# Designing an antibody Fv against a Pichiaceae ADF-H domain-containing protein

The target is an ADF-H domain-containing protein from Pichiaceae, possibly a single domain of it: MEAQIYNIDSNTYEIKFEESEYPIDSINSLIEELPDNSPRFIILSYPFESKDGRKVNPLIFIYWRPSTSKQDNKMLFAGCLDLFKDQVSASKFIEIVDEEEFEDLVDQIMQ

The starting Fv, numbered sequentially along each chain: VH: EVQLQQSGAELVRPGALVKLSCKASGFTFTKYAVHWVKQRPEQGLEWIGWILPGLGSSIYDPRFRGKASITADTSSNTAYLQLSSLTSEDAAVYYCATQVLEDDDIYFYWGQGTTLTVSA VL: DIQMTQSPSSLFASLGGKVTITCKASQDIYSDLAWFQHKPGKGPRLLIHYASTLQPGIPSRFSGSGSGRDYSFSISNLEPEDIATYYCLQMETLYTFGGGTKLEIK

Here is the predicted structure of the unmutated complex.
């Protein structure tokens, strides 16, 4: 699996790729890169084998929106959400508001 | 000084469409959200939605999807609330507000309200 | 969506007294709750944000508390200018007002 994290510049409204020091190659390493108090847009590539034996690699849009986020950041990301969805054309959209919700993520991807 | 000047009272017929305006001054219009709130005497306050004028994106409460359309014109510093297919349930006072965020503080500045009457 | 249940819907109180208003959310809102005062002919006035943080210029006789789903708002040493309708507003996801509390002072 691979993940890319995006932030938004509050002055220009530009959606920007946020570089990580190390590759994000697991759900746990993704969680470790996410801020506790600010939203992020995440593009996740998650290869798996479907029940009928086909190898698939869906592109998943994860909206990380922790409930402790400042109000202006929550509004900024909410306002950019549809624009980003249209640009990415992901097969699934999943909103996550706390770390515990990552426990169900793989099941949601494979549905 | 932050000011929100709303358009005057409207009297409309059922099934019609109306567009209310909210002109902003005293702050950077493109930086802060403009909100719309409905007030009916017996039902209190209801949050309709908001727009980020710099982005042009609008967010709505599910109860107002298909009823309300929020837009903004950055050249005139004016936000709009459009209401369609009017019924007696839409008769209310409508407020615009801006939510200004400084550091960790939240400030709301409100327009004077616009009364919408829907004739039977 | 998040539902807000505000109680009571109306109050009668005496000058110099104290009143308490409550709001209950249908789910955790992480203290992302504001209290507003609304008088006829004016827009609502923000009194408290983040459940307990008093706005600049608001008298200290106004206070708020709570966490999780349960929140309270109090006015002590009631003055005639406190006659108004009071609303809670959750701002965690979308915005939802409570039903309001009409305060009358005798």
């Amino acid at each position: 699996m691979e993940a890319q994290i995006y932030n938004i510049d509050s002055n220009t409204y530009e959606i920007k790729f946020e570089e990580s020091e190390y590759p994000i190659d697991s759900i746990n390493s993704l969680i470790e890169e996410l801020p506790d108090n600010s939203p992020r847009f995440i593009i996740l590539s998650y290869p798996f084998e479907s029940k009928d034996g086909r190898k698939v690699n869906p592109l998943i849009f994860i909206y990380w929106r922790p409930s402790t986020s400042k109000q202006d950041n929550k509004m900024l990301f909410a306002g950019c959400l549809d624009l980003f969805k249209d640009q990415v054309s992901a097969s699934k959209f999943i909103e996550i508001v706390d770390e515990e919700e990552f426990e169900d993520l793989v099941d949601q991807i494979m549905q | 000084e932050v000011q929100l000047q709303q358009s005057g009272a409207e009297l409309v017929r059922p099934g019609a469409l109306v567009k209310l305006s909210c002109k902003a001054s005293g702050f950077t219009f493109t930086k802060y959200a403009v909100h719309w709130v409905k007030q009916r005497p017996e039902q209190g306050l209801e949050w309709i939605g908001w727009i980020l004028p710099g982005l042009g994106s609008s967010i709505y409460d599910p109860r107002f999807r298909g009823k309300a359309s929020i837009t903004a014109d950055t050249s005139s510093n004016t936000a709009y609330l459009q209401l369609s297919s009017l019924t007696s349930e839409d008769a209310a006072v409508y407020y615009c507000a801006t939510q200004v965020l400084e550091d960790d503080d939240i400030y709301f500045y409100w327009g004077q309200g616009t009364t919408l009457t829907v004739s039977a | 969506d998040i539902q807000m249940t505000q109680s009571p819907s109306s109050l009668f109180a005496s000058l110099g007294g104290k009143v308490t208003i409550t709001c209950k959310a249908s789910q955790d809102i992480y203290s992302d709750l504001a209290w507003f005062q609304h008088k006829p002919g004016k827009g609502p006035r923000l009194l408290i944000h983040y459940a307990s943080t008093l706005q600049p210029g608001i008298p200290s006789r106004f206070s708020g508390s709570g966490s999780g789903r349960d929140y309270s708002f109090s006015i002590s040493n009631l003055e005639p200018e406190d006659i108004a309708t009071y609303y809670c507003l959750q701002m965690e996801t979308l915005y939802t007002f409570g039903g309001g509390t009409k305060l009358e002072i005798k």

Structures and outcomes alike are computed predictions, with nothing measured in a lab.

## 1. What does heavy Q99W with light M91N do?

This candidate scores far below the starting design, which remains the baseline. Originally, heavy Gln99 in CDR-H3 grazes target Gln71 and Met75, while light Met91 in CDR-L3 hydrogen-bonds to target Gln71 through its backbone. The candidate cannot be placed reliably, so its contacts are unknown. Tryptophan may be too bulky here, but either substitution could be responsible.

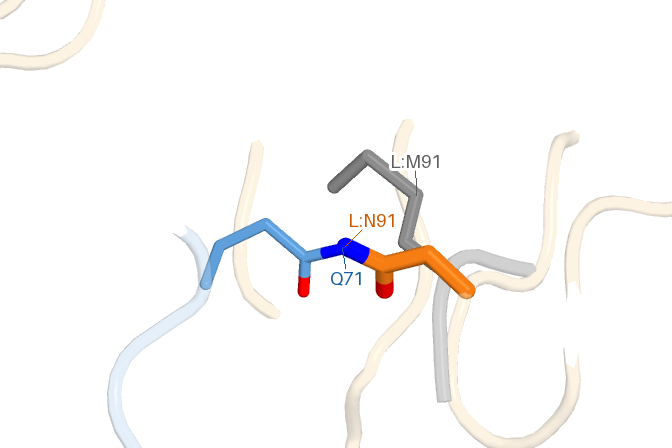
Light M91N is laid onto the baseline pose beside target Gln71, with the old side chain gray, the new one orange and the target blue. Only one of the repeated predictions is pictured each time, with dashes for its possible hydrogen bonds; some don't hold up in repeat predictions, and the text doesn't count them.

## 2. How does heavy L101N with light Q55E fare?

The pair brings a predicted gain and becomes the baseline. Heavy Leu101 in CDR-H3 rests against target Gln71 and Asp72, both in a helix. Asn101 stays against Asp72 and adds a hydrogen bond to it, suggesting that an amide suits this polar patch better than a hydrocarbon. Light Asp32 and Met91 also gain contacts with target Gln71. Light position 55 in CDR-L2 makes no lasting contact before or after, though its effect is not isolated.

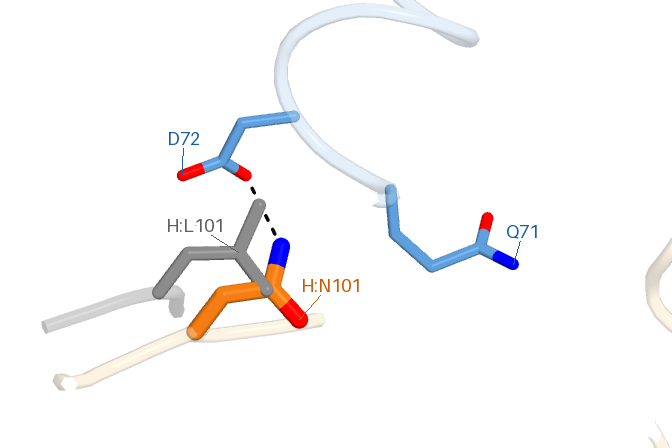
Heavy L101N is shown with target Gln71 and Asp72.

## 3. What comes of heavy K31R/Y32H?

It scores above the baseline, and both CDR-H1 substitutions are carried forward. Where heavy Lys31 only brushes target Tyr13, Arg31 lies against it and hydrogen-bonds to the backbone of target loop residues Ser10 and Asn11. Arginine's broad guanidinium group can donate several hydrogen bonds, which may explain the gain. Heavy position 32 has no stable contact in either form. Elsewhere, heavy Leu52 meets target Tyr13 and heavy Asp104 pairs with target Lys70, while light Met91 lets go of target Gln71.

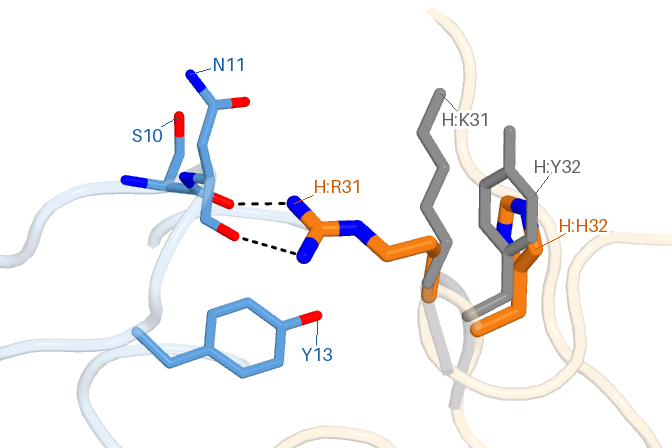
Heavy K31R/Y32H appears with target Ser10, Asn11 and Tyr13.

## 4. What is the effect of heavy L55R/N101G?

The result is a large predicted loss. Heavy Leu55 in CDR-H2 sits against target Tyr13, Gly79 and Cys80. Arg55 exchanges Gly79 for target Leu83 and bonds to the Tyr13 backbone, but heavy Arg31 loses its bonds to the target loop. Heavy Gly101, lacking a side chain, gives up asparagine's contacts with target Gln71 and Asp72. Disturbing both patches probably outweighs what the new arginine adds.

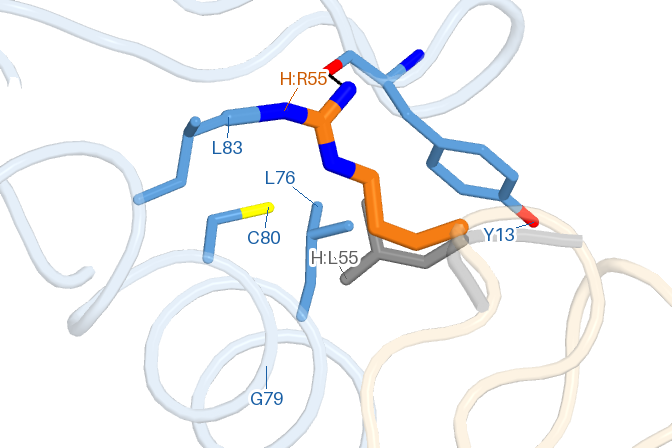
Heavy L55R is drawn among target Tyr13, Leu76, Gly79, Cys80 and Leu83.

## 5. Where does heavy L55Y with light Y95T land?

It lands far below the baseline. Heavy Leu55 fits against target Tyr13, Gly79 and Cys80, and light Tyr95 in CDR-L3 skims target Gln71 and Met75. No dependable pose emerges for the candidate. A ring might crowd the first site, or the shorter threonine might leave a gap at the second.

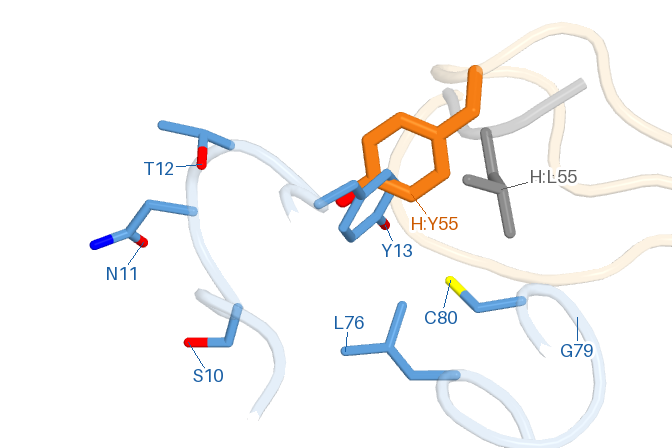
Heavy L55Y is overlaid on the baseline pose near target Tyr13, Leu76, Gly79 and Cys80.

## 6. What happens with heavy L52I and light Y95F?

The candidate scores about level with the baseline and is not kept. In CDR-H2, heavy Ile52 touches target Tyr13 and Leu76 just as leucine does, as might be expected of similar hydrophobic side chains. Light Phe95 settles onto target Met75, which tyrosine only skims. The hydrogen bonds from heavy Asn101 to target Asp72 and from light Asp32 to target Gln71 disappear, so gains and losses may cancel.

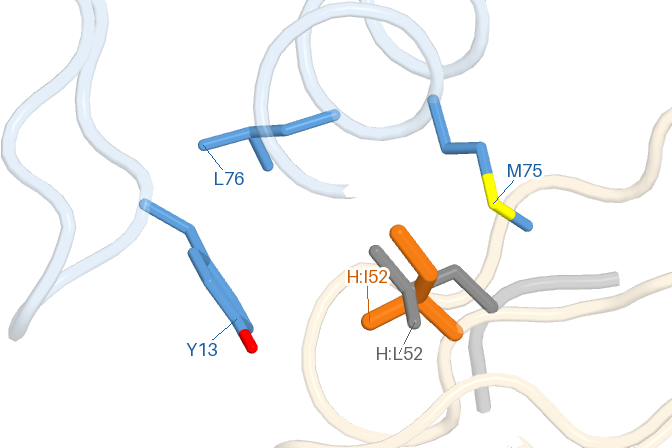
Heavy L52I is shown beside target Tyr13, Met75 and Leu76.

## 7. How does heavy H35M/D103E compare?

It scores far below the baseline. Heavy position 35 in CDR-H1 has only glancing contact with target Met75 before and after, as does heavy position 103 in CDR-H3 with target Lys70. Light Met91 even regains its backbone bond to target Gln71. The contacts do not explain this loss.

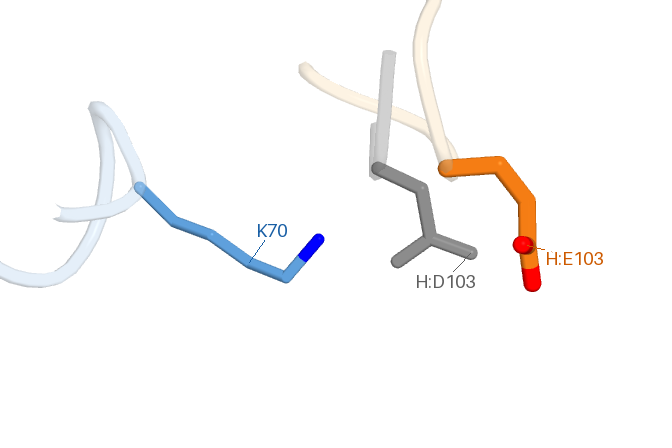
Heavy D103E appears next to target Lys70.

## 8. What does light E92D/L94D do?

These CDR-L3 substitutions give a predicted gain and form the new baseline. Light Asp92 keeps glutamate's salt bridges to target Arg65 and Lys74, though not its backbone bond to Arg65. Light position 94 has no persistent contact either way. Nearby, light Met91 bonds to target Gln71 and light Tyr95 closes onto target Met75, while light Asp32 loses its bond to Gln71. The shorter acid may seat the loop better, but the credit cannot be divided.

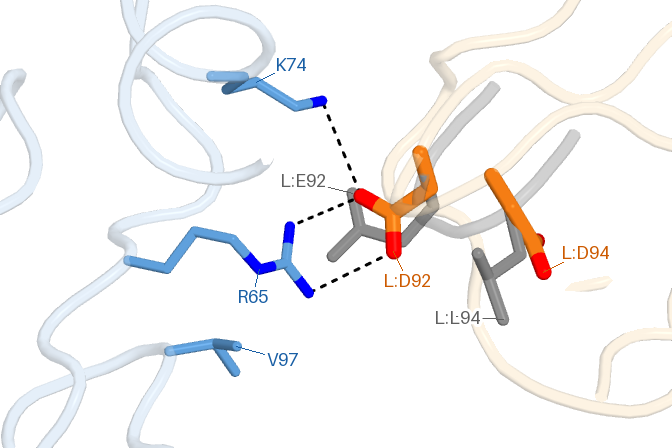
Light E92D/L94D is drawn with target Arg65, Lys74 and Val97.

## 9. What follows from heavy N101S with light Y95F?

A predicted loss follows. Heavy Ser101 hardly reaches target Asp72, whereas asparagine bonds to it and also contacts target Gln71. Light Phe95 stays on target Met75 but lacks the hydroxyl, and the hydrogen bond that Tyr95 now makes to Gln71 is gone. That bond is absent from candidate 6's baseline, so Y95F may cost more here.

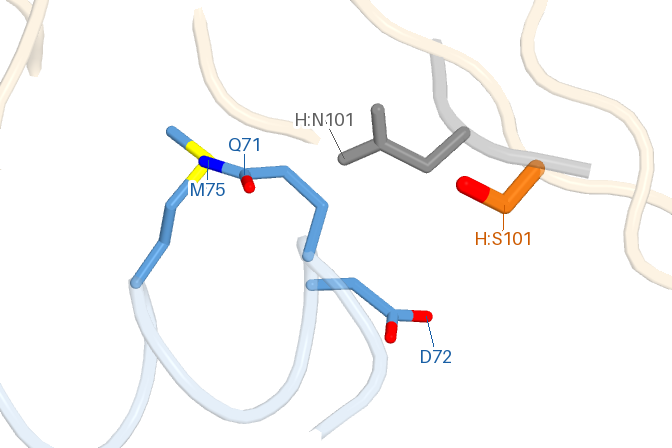
Heavy N101S is shown with target Gln71, Asp72 and Met75.

## 10. How does heavy I59F/N101H turn out?

This pair falls far below the baseline. Heavy His101 still leans on target Asp72, but hydrogen-bonds to target Gln71 instead. In CDR-H2, heavy Phe59 loses isoleucine's faint contact with target Ala78. Packing also lapses at target Leu76 and Val97, which suggests that one or both rings shift the wider fit.

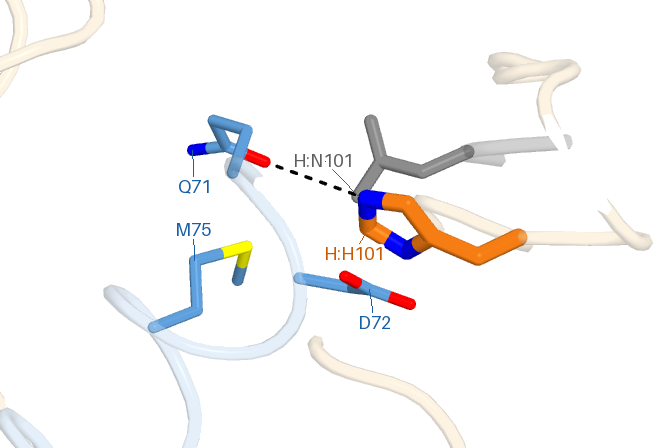
Heavy N101H appears beside target Gln71, Asp72 and Met75.

## 11. What about heavy R31V/I59F?

The predicted loss is large. In the baseline, heavy Arg31 engages target Ser10, Asn11 and Tyr13, and heavy Ile59 grazes target Ala78. The candidate's placement is too uncertain to read contacts from. Valine cannot supply arginine's side-chain hydrogen bonds, but I59F also features in the previous large loss and may contribute.

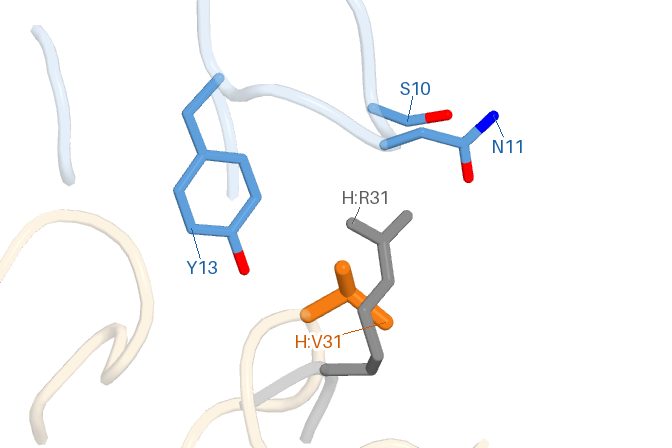
Heavy R31V is drawn near target Ser10, Asn11 and Tyr13.

## 12. How does heavy R31K with light D32N fare?

It scores below the baseline. Heavy Lys31 keeps the positive charge but only brushes target Ser10, Asn11 and Tyr13, suggesting that arginine's shape and hydrogen bonding matter beyond charge. In CDR-L1, neutral light Asn32 gives up aspartate's salt bridge to target Lys74. The bridge from heavy Asp104 to target Lys70 goes too, so several causes are plausible.

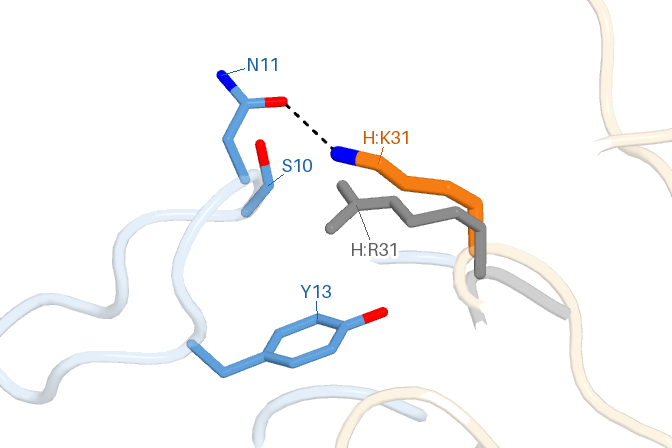
Heavy R31K is shown alongside target Ser10, Asn11 and Tyr13.

## 13. What is the effect of heavy R31V/G54Y?

The outcome is a predicted loss. In CDR-H2, heavy Tyr54 lies against target Tyr13, which glycine scarcely meets. Heavy Val31, however, loses arginine's bonds to target Ser10 and Asn11, and heavy Thr30 loses its backbone bond to target Tyr13. Added aromatic contact apparently does not replace these hydrogen bonds.

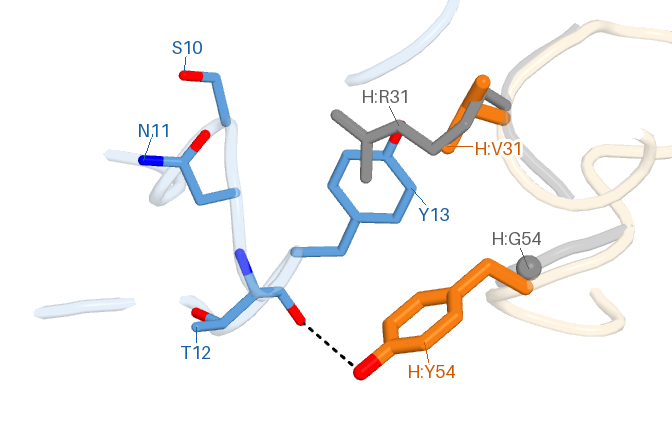
Heavy R31V/G54Y appears with target Ser10, Asn11, Thr12 and Tyr13.

## 14. Where does heavy L52Y/N101K land?

The candidate scores far below the baseline. It replaces heavy Leu52, which rests on target Leu76, and heavy Asn101, which bonds to target Asp72. Lysine could in principle pair with that acid, but no trustworthy pose is found. Both new side chains are longer, and either may overfill its site.

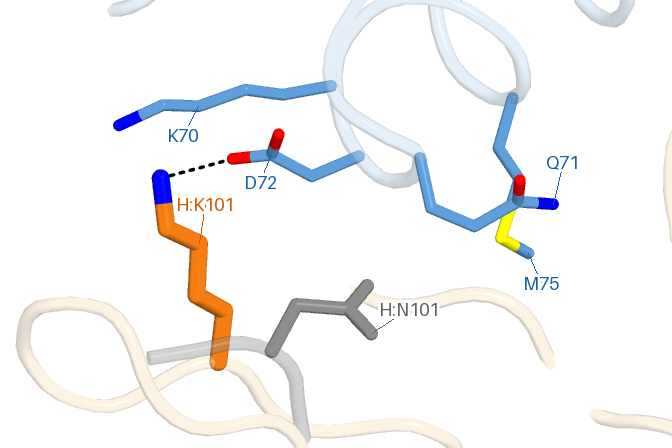
Heavy N101K is drawn with target Lys70, Gln71, Asp72 and Met75.

## 15. What comes of heavy R31T with light Y30N?

A large predicted loss results. Heavy Thr31 is polar but seems too short to make arginine's bonds, and only grazes target Ser10 and Tyr13. In CDR-L1, light Tyr30 spans target loop residues Ser67 and Val97, while the smaller Asn30 reaches only Ser67. Packing also thins at target Gln71, Met75 and Leu76, so shortening these side chains may loosen the whole fit.

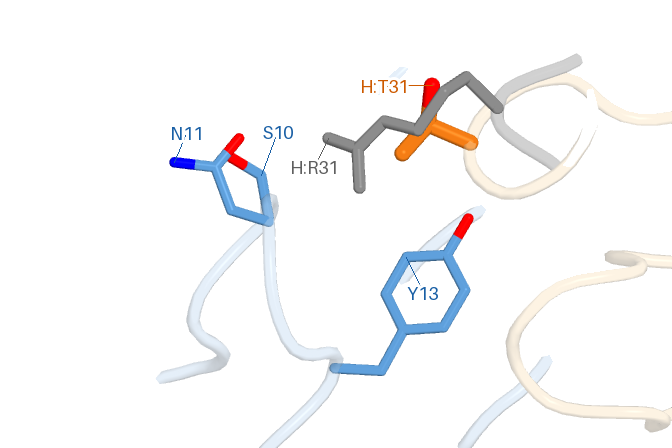
Heavy R31T is shown near target Ser10, Asn11 and Tyr13.

## 16. How does heavy N101R/D104N compare?

It scores far below the baseline. Heavy Arg101 replaces asparagine's hydrogen bond to target Asp72 with a salt bridge, and lies against target Lys70. Meanwhile heavy Asn104, also in CDR-H3, loses aspartate's bridge to that lysine. Placing a positive charge beside Lys70 while removing its acidic partner may be unfavorable. Heavy Arg31 also slips off target Tyr13.

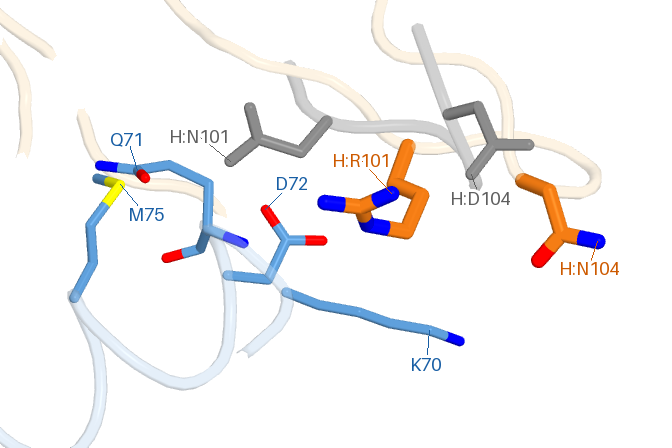
Heavy N101R/D104N appears among target Lys70, Gln71, Asp72 and Met75.

## Which design scores best overall?

Candidate 8 does, carrying heavy K31R/Y32H/L101N and light Q55E/E92D/L94D. It scores far above the starting design, and its predicted interface is moderately confident.

Its sequence is: VH: EVQLQQSGAELVRPGALVKLSCKASGFTFTRHAVHWVKQRPEQGLEWIGWILPGLGSSIYDPRFRGKASITADTSSNTAYLQLSSLTSEDAAVYYCATQVNEDDDIYFYWGQGTTLTVSA VL: DIQMTQSPSSLFASLGGKVTITCKASQDIYSDLAWFQHKPGKGPRLLIHYASTLEPGIPSRFSGSGSGRDYSFSISNLEPEDIATYYCLQMDTDYTFGGGTKLEIK

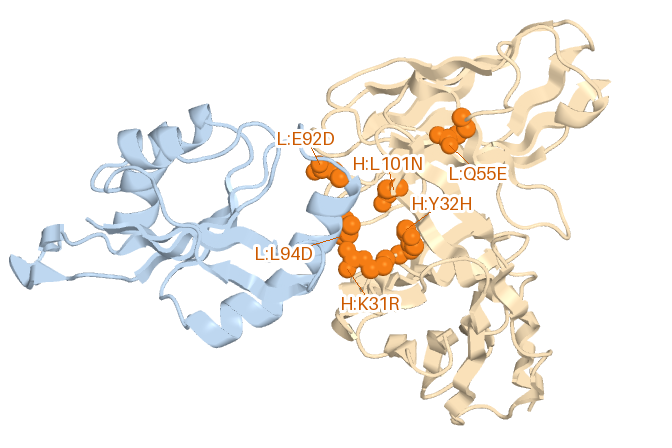
The whole final complex shows the target in pale blue and the binder in pale orange, with side chains that differ from the start as orange spheres.

## What does this target want from a binder?

The predictions favor arginine at heavy 31, reaching the backbone of target Ser10 and Asn11 and lying against Tyr13. At heavy 101 they favor asparagine, a compact amide that hydrogen-bonds to target Asp72. They also favor acids facing the target's basic residues: light Asp92 for Arg65 and Lys74, light Asp32 for Lys74, and heavy Asp104 for Lys70.

The best model covers the target's helical surface from Met75 to Cys80 with hydrophobic heavy Trp50, Leu52 and Leu55, and isoleucine appears tolerated at heavy 52. Light Tyr30 spans target Ser67 and Val97, while light Tyr95 offers a ring to target Met75 and a hydrogen bond to target Gln71.

The predictions disfavor candidates that shorten heavy Arg31, put smaller, bulkier or positive residues at heavy 101, enlarge heavy 52, 55, 59 or 99, or neutralize the salt-bridging acids. Because every substitution comes paired with another, these preferences for individual positions remain inferences.